The target is the cyanophage baseplate Pam3 plug gp18 domain-containing protein from Eikenella.

Target sequence: MEAVKIPFSDQNDFVVEAELDEMTCFLHLAWNDDEAMWTLSLENAENDVILSGIRLVSDWPLLGRFRHLAVPKGELVAVSLDGQPIGRQSFADGSAELVYLPAQTT

Starting nanobody, numbered sequentially along the chain: EVQLVESGGGLVQPGGSLTLSCAASGFRLLDNSAAWYRQAPGKKRELVAFILIPGGILYMDSVKGRFTISRDNAKNSVYLQMNSLRAEDTAVYYCAAGSEEDPEMSWGQGTLVTVSS

The two are predicted to dock like this:
């Protein structure tokens, strides 16, 4: 299954609509100046909040500890393509990508 | 003390194979994501592959189908099997490990792979 790249806007706060394993999601991405990192909030198609303000830690499974909630079945990861910490401009300059790894079927 | 030590680098002909190993100490790899990066002379460091807990794997397009990342939790080690090596794979290969608790990755010192006739 192919990884899916989530498009990033060059704004401090924005929303991306994405279909993740046949689930329509709204991803709210916001840069936190005080902590110098991005945060993610997730809503379903009805705009119910599923996740609120989780830290976009690089190279780590973002959905893994939230399987008890109605999150997509696959995994979301912020990938550092050069191994540097992910900063405000990292997605805009291409040194990082937000990637969804679709669920594997058995 | 957290430490990652790479080994297995060397000189190999185009089309050959090598296995890189990364042994971790001071922490458990099964509690962390792990990755291989590489840096060729005069180039920026680039991701090669990474493996998540609980087991998601991503390969960069340049190595997909040729390289395989794996983990042996009993040996607290991560491996990179490199097949069908090309001259452009020549680089210092670095092992890295990340966790949710530490936003900075831990890095090894690197192992040199040279693909040349």
């Amino acid at each position: 299954m192919e990884a899916v790249k989530i498009p990033f806007s060059d704004q401090n706060d924005f929303v991306v609509e994405a279909e993740l394993d046949e689930m329509t999601c709204f991803l709210h991405l916001a840069w936190n100046d005080d902590e110098a990192m991005w945060t993610l909030s997730l809503e379903n198609a009805e705009n119910d909040v599923i996740l609120s303000g989780i830290r976009l830690v690089s190279d780590w499974p973002l959905l893994g500890r939230f399987r008890h909630l109605a999150v997509p079945k696959g995994e979301l990861v912020a990938v550092s393509l050069d191994g540097q910490p992910i900063g405000r401009q990292s997605f805009a300059d291409g040194s990082a990508e937000l990637v969804y790894l679709p669920a594997q079927t058995t | 003390e957290v430490q990652l030590v790479e080994s297995g680098g060397g000189l190999v002909q185009p089309g050959g194979s090598l296995t890189l190993s990364c042994a971790a100490s001071g922490f458990r790899l099964l509690d962390n994501s792990a990755a291989w990066y590489r840096q060729a002379p005069g180039k920026k460091r680039e991701l090669v592959a990474f493996i998540l807990i609980p087991g998601g794997i991503l390969y960069m397009d340049s190595v997909k189908g040729r390289f395989t990342i794996s983990r042996d939790n009993a040996k607290n080690s991560v491996y990179l099997q490199m097949n069908s090596l090309r001259a452009e794979d020549t680089a210092v290969y670095y092992c890295a490990a990340g966790s949710e608790e530490d936003p900075e990755m831990s890095w090894g010192q690197g192992t040199l792979v040279t693909v040349s006739s």

All structures here, and all verdicts on whether a change strengthens, weakens or preserves binding, are computed rather than measured.

## Design 1: E100D

What happens when E100D shortens an acidic side chain in the binder's CDR3?

The change is predicted to be tolerated. Like glutamate, aspartate rests against target W60 and forms a salt bridge with target R65, so the shorter side chain appears to reach far enough. With no clear gain, the starting design stays.

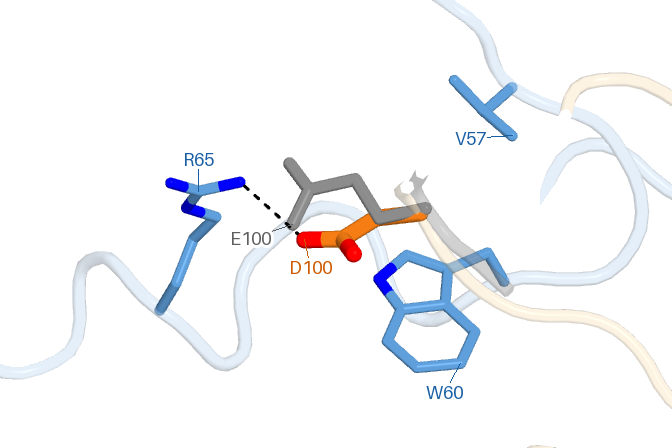
E100D near target V57, W60 and R65, with the old side chain gray, the new one orange and target residues blue. In every panel, a dashed line is a polar contact in that particular model; the text goes by what most predictions agree on, which may be fewer bonds.

## Design 2: G98Y

How does CDR3 respond to an aromatic ring, introduced by G98Y?

The design is predicted to bind about as well as the start. Glycine only grazes target W60, whereas tyrosine lies against target D59. Binder Y37 loses its hydrogen bond to D59, which may offset the added packing. The change is not kept.

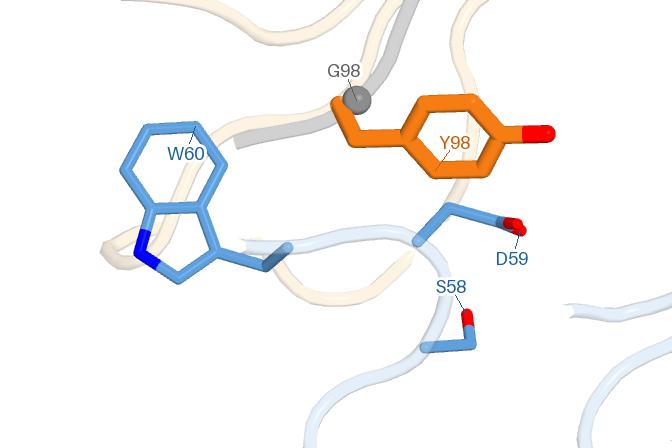
G98Y beside target S58, D59 and W60.

## Design 3: S99L

Does it matter if S99L makes the next CDR3 position hydrophobic?

In silico, this design performs on a par with the start, which is retained. Leucine, like serine, only brushes target V57 and W60, so its extra surface probably goes largely unused. Binder M105 picks up a contact with target G83, without evident benefit.

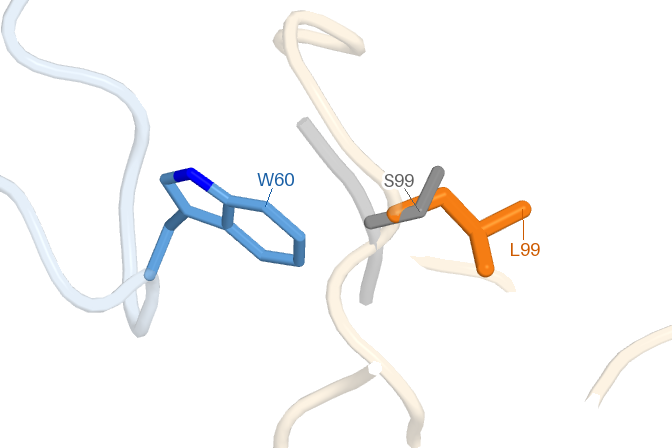
S99L with target W60.

## Design 4: I53L and P103T

What follows from pairing I53L in CDR2 with P103T in CDR3?

The pair is predicted to be tolerated, but is not carried forward. Isoleucine sits against target W60, while leucine merely skims target P61. Proline's faint contact with target S58 gives way to a threonine with no consistent partner, and binder Y37 loses its hydrogen bond to target D59. The contacts do not explain why these losses cost so little.

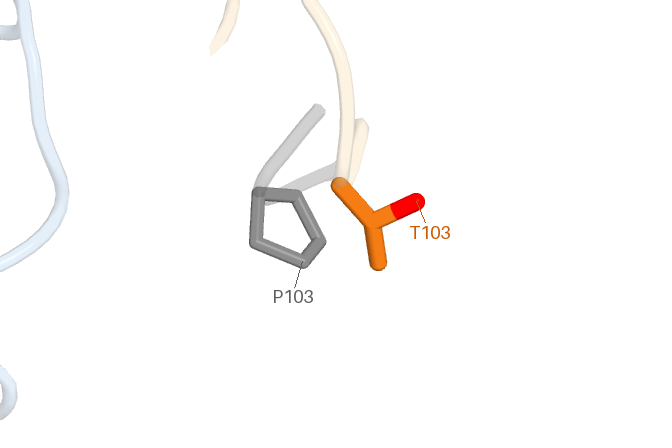
P103T, with no target residue close enough to be drawn.

## Design 5: G98E

What is the effect of placing a carboxylate in CDR3 with G98E?

The design is predicted to bind far worse than the start and is dropped. Glycine only grazes target W60, and the glutamate variant cannot be placed reliably on the target. Since tyrosine is tolerated here, size alone is an unlikely cause. Repulsion from the nearby acidic target D59 is a more plausible one.

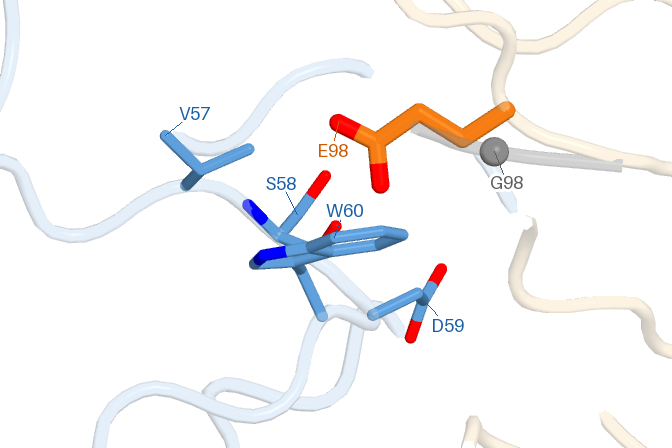
G98E laid onto the earlier design's pose, with target V57, S58, D59 and W60.

## Design 6: S99L and E100D

How do S99L and E100D behave together?

By the model, the combination is about as likely to bind as the start, so neither change is kept. Binder L99 remains marginal at target W60, and binder D100 now only brushes target V57, W60 and R65, giving up glutamate's packing and salt bridge. Binder E101 pairs with R65 instead, suggesting that a neighboring acid can stand in.

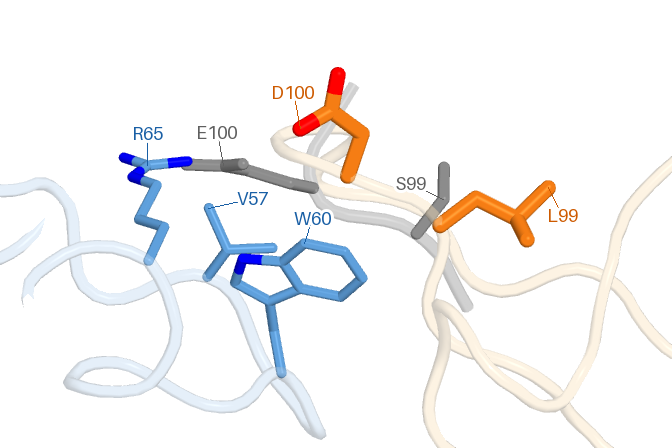
E100D and S99L near target V57, W60 and R65.

## Design 7: S99T

What does S99T do by keeping the hydroxyl and adding a methyl group?

It is predicted to be tolerated, and the start remains the best design so far. Serine lightly touches target V57 and W60, and threonine just grazes W60, while binder M105 gains contact with target G83. With serine, leucine and threonine faring alike, position 99 seems peripheral.

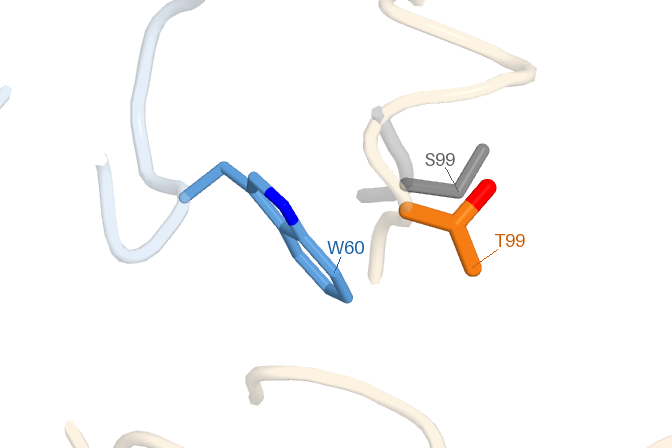
S99T with target W60.

## Design 8: L52K and L58R

What if two CDR2 leucines become basic, through L52K and L58R?

The pair is predicted to be severely damaging and is discarded. In the start, binder L52 nestles against target W60, P61 and V77, and binder L58 lies at the edge of target A3, V79 and L101. The variant has no trustworthy bound arrangement to inspect. Burying charges against these nonpolar surfaces is probably costly, though neither change can be blamed individually.

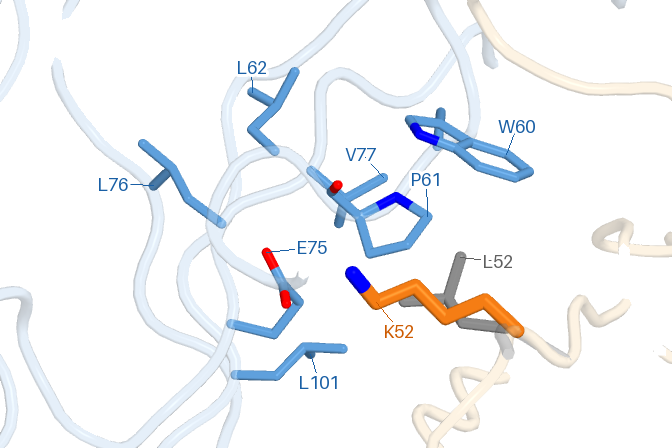
L52K laid onto the earlier design's pose, with target residues including W60, P61, E75 and V77.

## Design 9: D31I and L52F

How does the binder fare with D31I in CDR1 and L52F in CDR2?

It matches the start in silico, and the changes are not adopted. Aspartate has only a glancing contact with target W60, and isoleucine finds no stable partner. Phenylalanine keeps leucine's contacts with target P61 and V77 and reaches target E75 and L101. It leaves W60, which binder P103 now meets. This patch appears to accept a larger hydrophobic side chain.

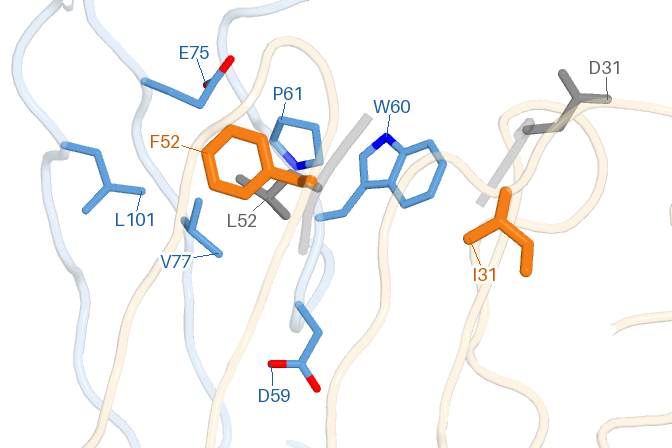
L52F and D31I with target D59, W60, P61, E75, V77 and L101.

## Design 10: N32F and S33T

What comes of changing adjacent CDR1 residues with N32F and S33T?

This design outperforms the start in silico and becomes the best design so far, so both changes carry forward. Phenylalanine, like asparagine, scarcely reaches target W60. Threonine preserves serine's hydrogen bond to the backbone of target D59 and also presses against that residue, while binder M105 loses its contact there. The added methyl group is a plausible source of the gain, but this pair alone cannot establish that.

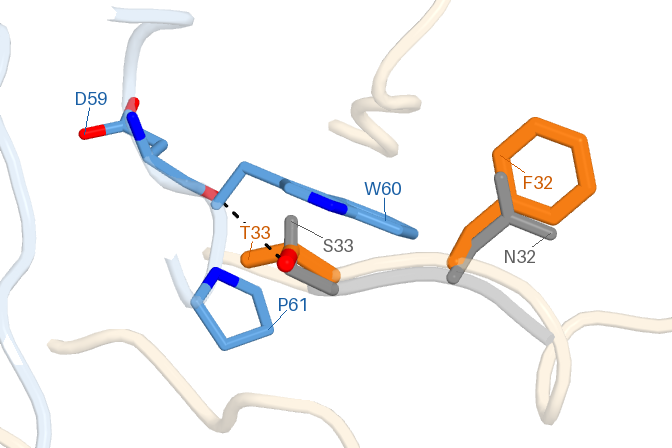
S33T and N32F beside target D59, W60 and P61.

## Design 11: L52N and P103A

On this new background, what do L52N in CDR2 and P103A in CDR3 do?

They make the design far less likely to bind, by the model, and are rejected. Beforehand, binder L52 lies against target W60, P61 and V77, while binder P103 only skims target S58 and P85. Afterward, no dependable complex emerges. A polar amide on a hydrophobic patch is a reasonable suspect, consistent with the other designs that alter position 52, but P103A may contribute.

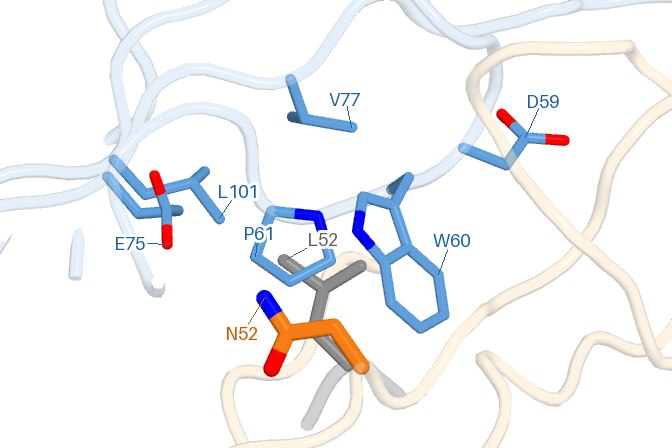
L52N laid onto the earlier design's pose, with target residues including W60, P61 and V77.

## Design 12: I53L and E100Q

What results when I53L is combined with E100Q, which neutralizes a CDR3 charge?

The variant is predicted to bind worse than the best design so far and is set aside. Leucine again trades packing against target W60 for a faint touch on target P61. Glutamine stays against W60 and hydrogen-bonds to both it and target R65, but the salt bridge is gone. Because I53L is tolerated in design 4, the lost charge seems the likelier cause, although neither change is tested alone.

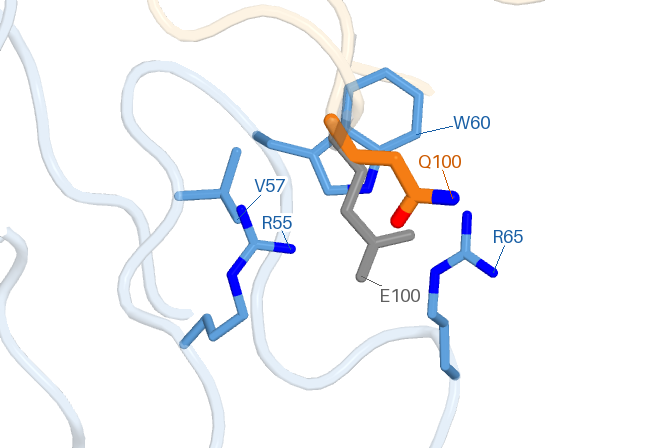
E100Q with target R55, V57, W60 and R65.

## Design 13: F32N

What happens when F32N restores the original asparagine in CDR1?

The reversal is predicted to be tolerated. Either side chain only grazes target W60. Binder F50 gains contact with target D59 as binder Y37 loses its hydrogen bond there. This design differs from the start only by S33T, which points to threonine as the main source of the gain in design 10. The best design so far keeps F32.

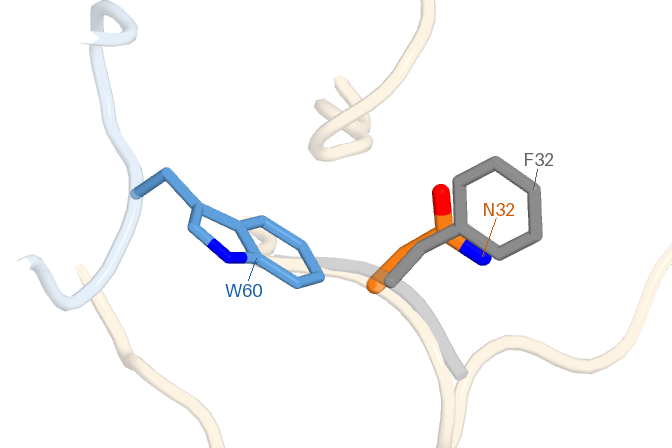
F32N with target W60.

## Design 14: T33V and S99L

What is the effect of removing two hydroxyls with T33V and S99L?

The design underperforms in silico and is not kept. Valine touches target D59 and W60 but cannot make threonine's hydrogen bond to the D59 backbone, and binder L99 stays peripheral. Binder Y37 also loses its bond to D59, and binder I53 its contact with W60. New packing of binder L52 on target L101 and binder M105 on D59 apparently fails to compensate. The missing hydrogen bonds may explain the decline.

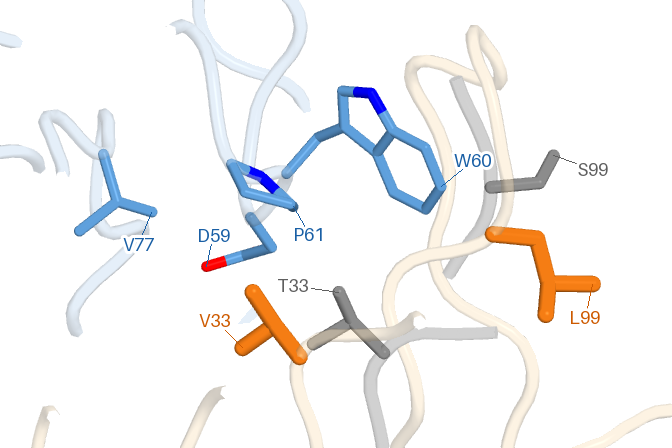
T33V and S99L with target D59, W60, P61 and V77.

## Design 15: L58I

Does moving a side-chain branch in CDR2, through L58I, make a difference?

Predicted binding is about the same, so leucine stays. Leucine rests on target V79, whereas isoleucine rests on target L101. Elsewhere, binder T33 shifts its packing from target D59 to W60, binder F50 shifts from target V77 to D59, and binder Y37 loses its bond to D59. One hydrophobic contact at position 58 seems to serve as well as the other.

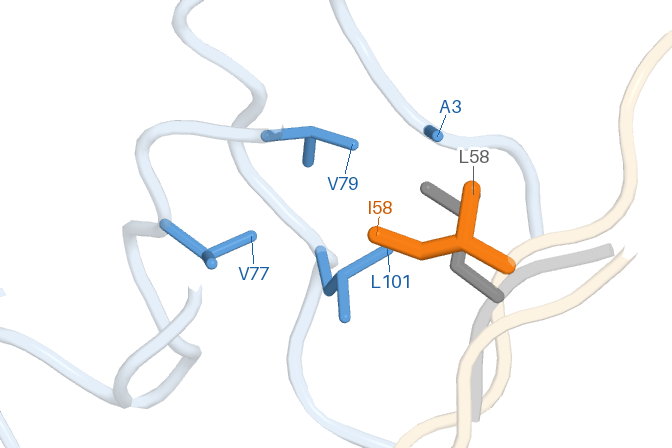
L58I near target A3, V77, V79 and L101.

## Design 16: T33V

What does T33V do on its own?

It is predicted to be damaging, and threonine is retained. Valine has nearly the same shape, but carries a methyl in place of the hydroxyl. It leans on target W60 and gives up both the packing and the backbone hydrogen bond with target D59. Binder Y37 loses its bond to D59 too, though binder F50 gains contact there. The hydroxyl therefore appears important, and its loss could also account for design 14.

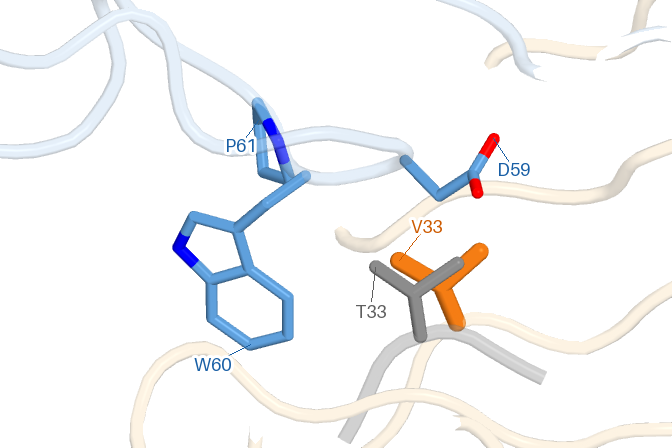
T33V beside target D59, W60 and P61.

## Design 17: I53P

How does CDR2 respond to the proline introduced by I53P?

The design is more likely to bind, by the model, and becomes the best design so far. Proline keeps isoleucine's contact with target W60 and adds target P61. Binder P54 also settles against P61, and binder F50 against target D59. Proline restricts the backbone and often sits well on aromatic rings, so it may shape this loop to the target in a way that isoleucine and leucine do not.

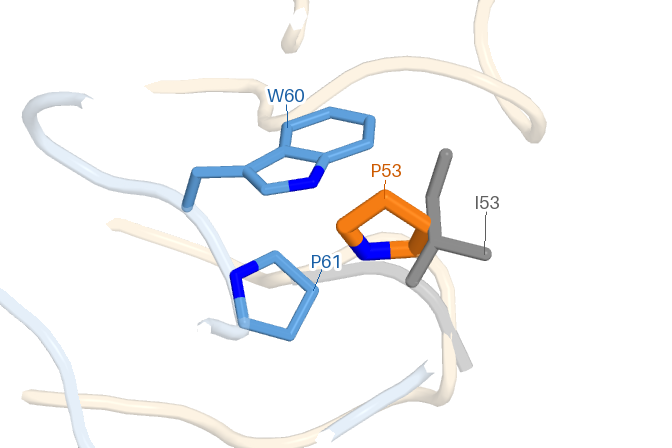
I53P with target W60 and P61.

## Design 18: G98K

With P53 in place, what does G98K do by adding a positive charge to CDR3?

The change is predicted to be advantageous and is kept. Where glycine hardly reaches target W60, lysine lies along target S58 and D59. Binder K64 gains a salt bridge with target E2, and binder L52 and E100 gain contacts with target V77 and V57, respectively. In exchange, binder Y37 and F50 let go of D59, and binder R45 loses its hydrogen bond to the backbone of target D82.

With lysine favored, tyrosine tolerated and glutamate strongly disfavored, a preference for positive charge near D59 is a reasonable inference, although the modelled lysine forms no salt bridge.

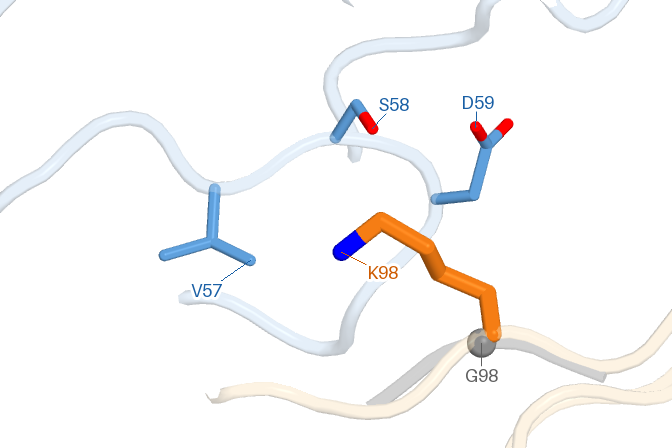
G98K beside target V57, S58 and D59.

## The best design overall

Design 18 ranks highest. It carries N32F, S33T, I53P and G98K, and is predicted to bind far better than the start, with a confidently modelled interface.

Its sequence: EVQLVESGGGLVQPGGSLTLSCAASGFRLLDFTAAWYRQAPGKKRELVAFILPPGGILYMDSVKGRFTISRDNAKNSVYLQMNSLRAEDTAVYYCAAKSEEDPEMSWGQGTLVTVSS

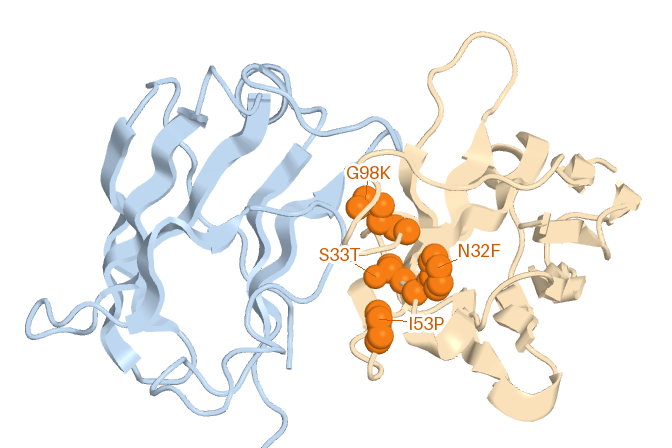
The whole final complex, with the target pale blue, the binder pale orange and the side chains that differ from the start as orange spheres.

## What this target wants from a binder

The predictions favor a binder that surrounds the target loop from V57 to P61. At binder position 33 they prefer threonine, which both hydrogen-bonds to the backbone of target D59 and packs against that residue. They favor a hydrophobic side chain at binder position 52, proline at 53 against target W60, lysine at 98 beside target S58 and D59, and an acid at or next to 100 to pair with target R65.

The rest of the modelled interface centers on target V77 to G83. Binder F50 and L58 cover the valines of that strand, while framework residues Y37, L47, M60 and W107 meet target S80 to G83, with Y37 and L47 hydrogen-bonding to its backbone. Of these binder positions only 58 is varied, and it accepts leucine or isoleucine. Binder positions 31, 32 and 99 appear permissive for the residues tried.

The predictions argue against an acid at binder position 98 and against losing the hydroxyl at 33. With less certainty, because the evidence comes from paired changes, they also disfavor polar or charged residues at 52, arginine at 58, and neutralizing the acid at 100.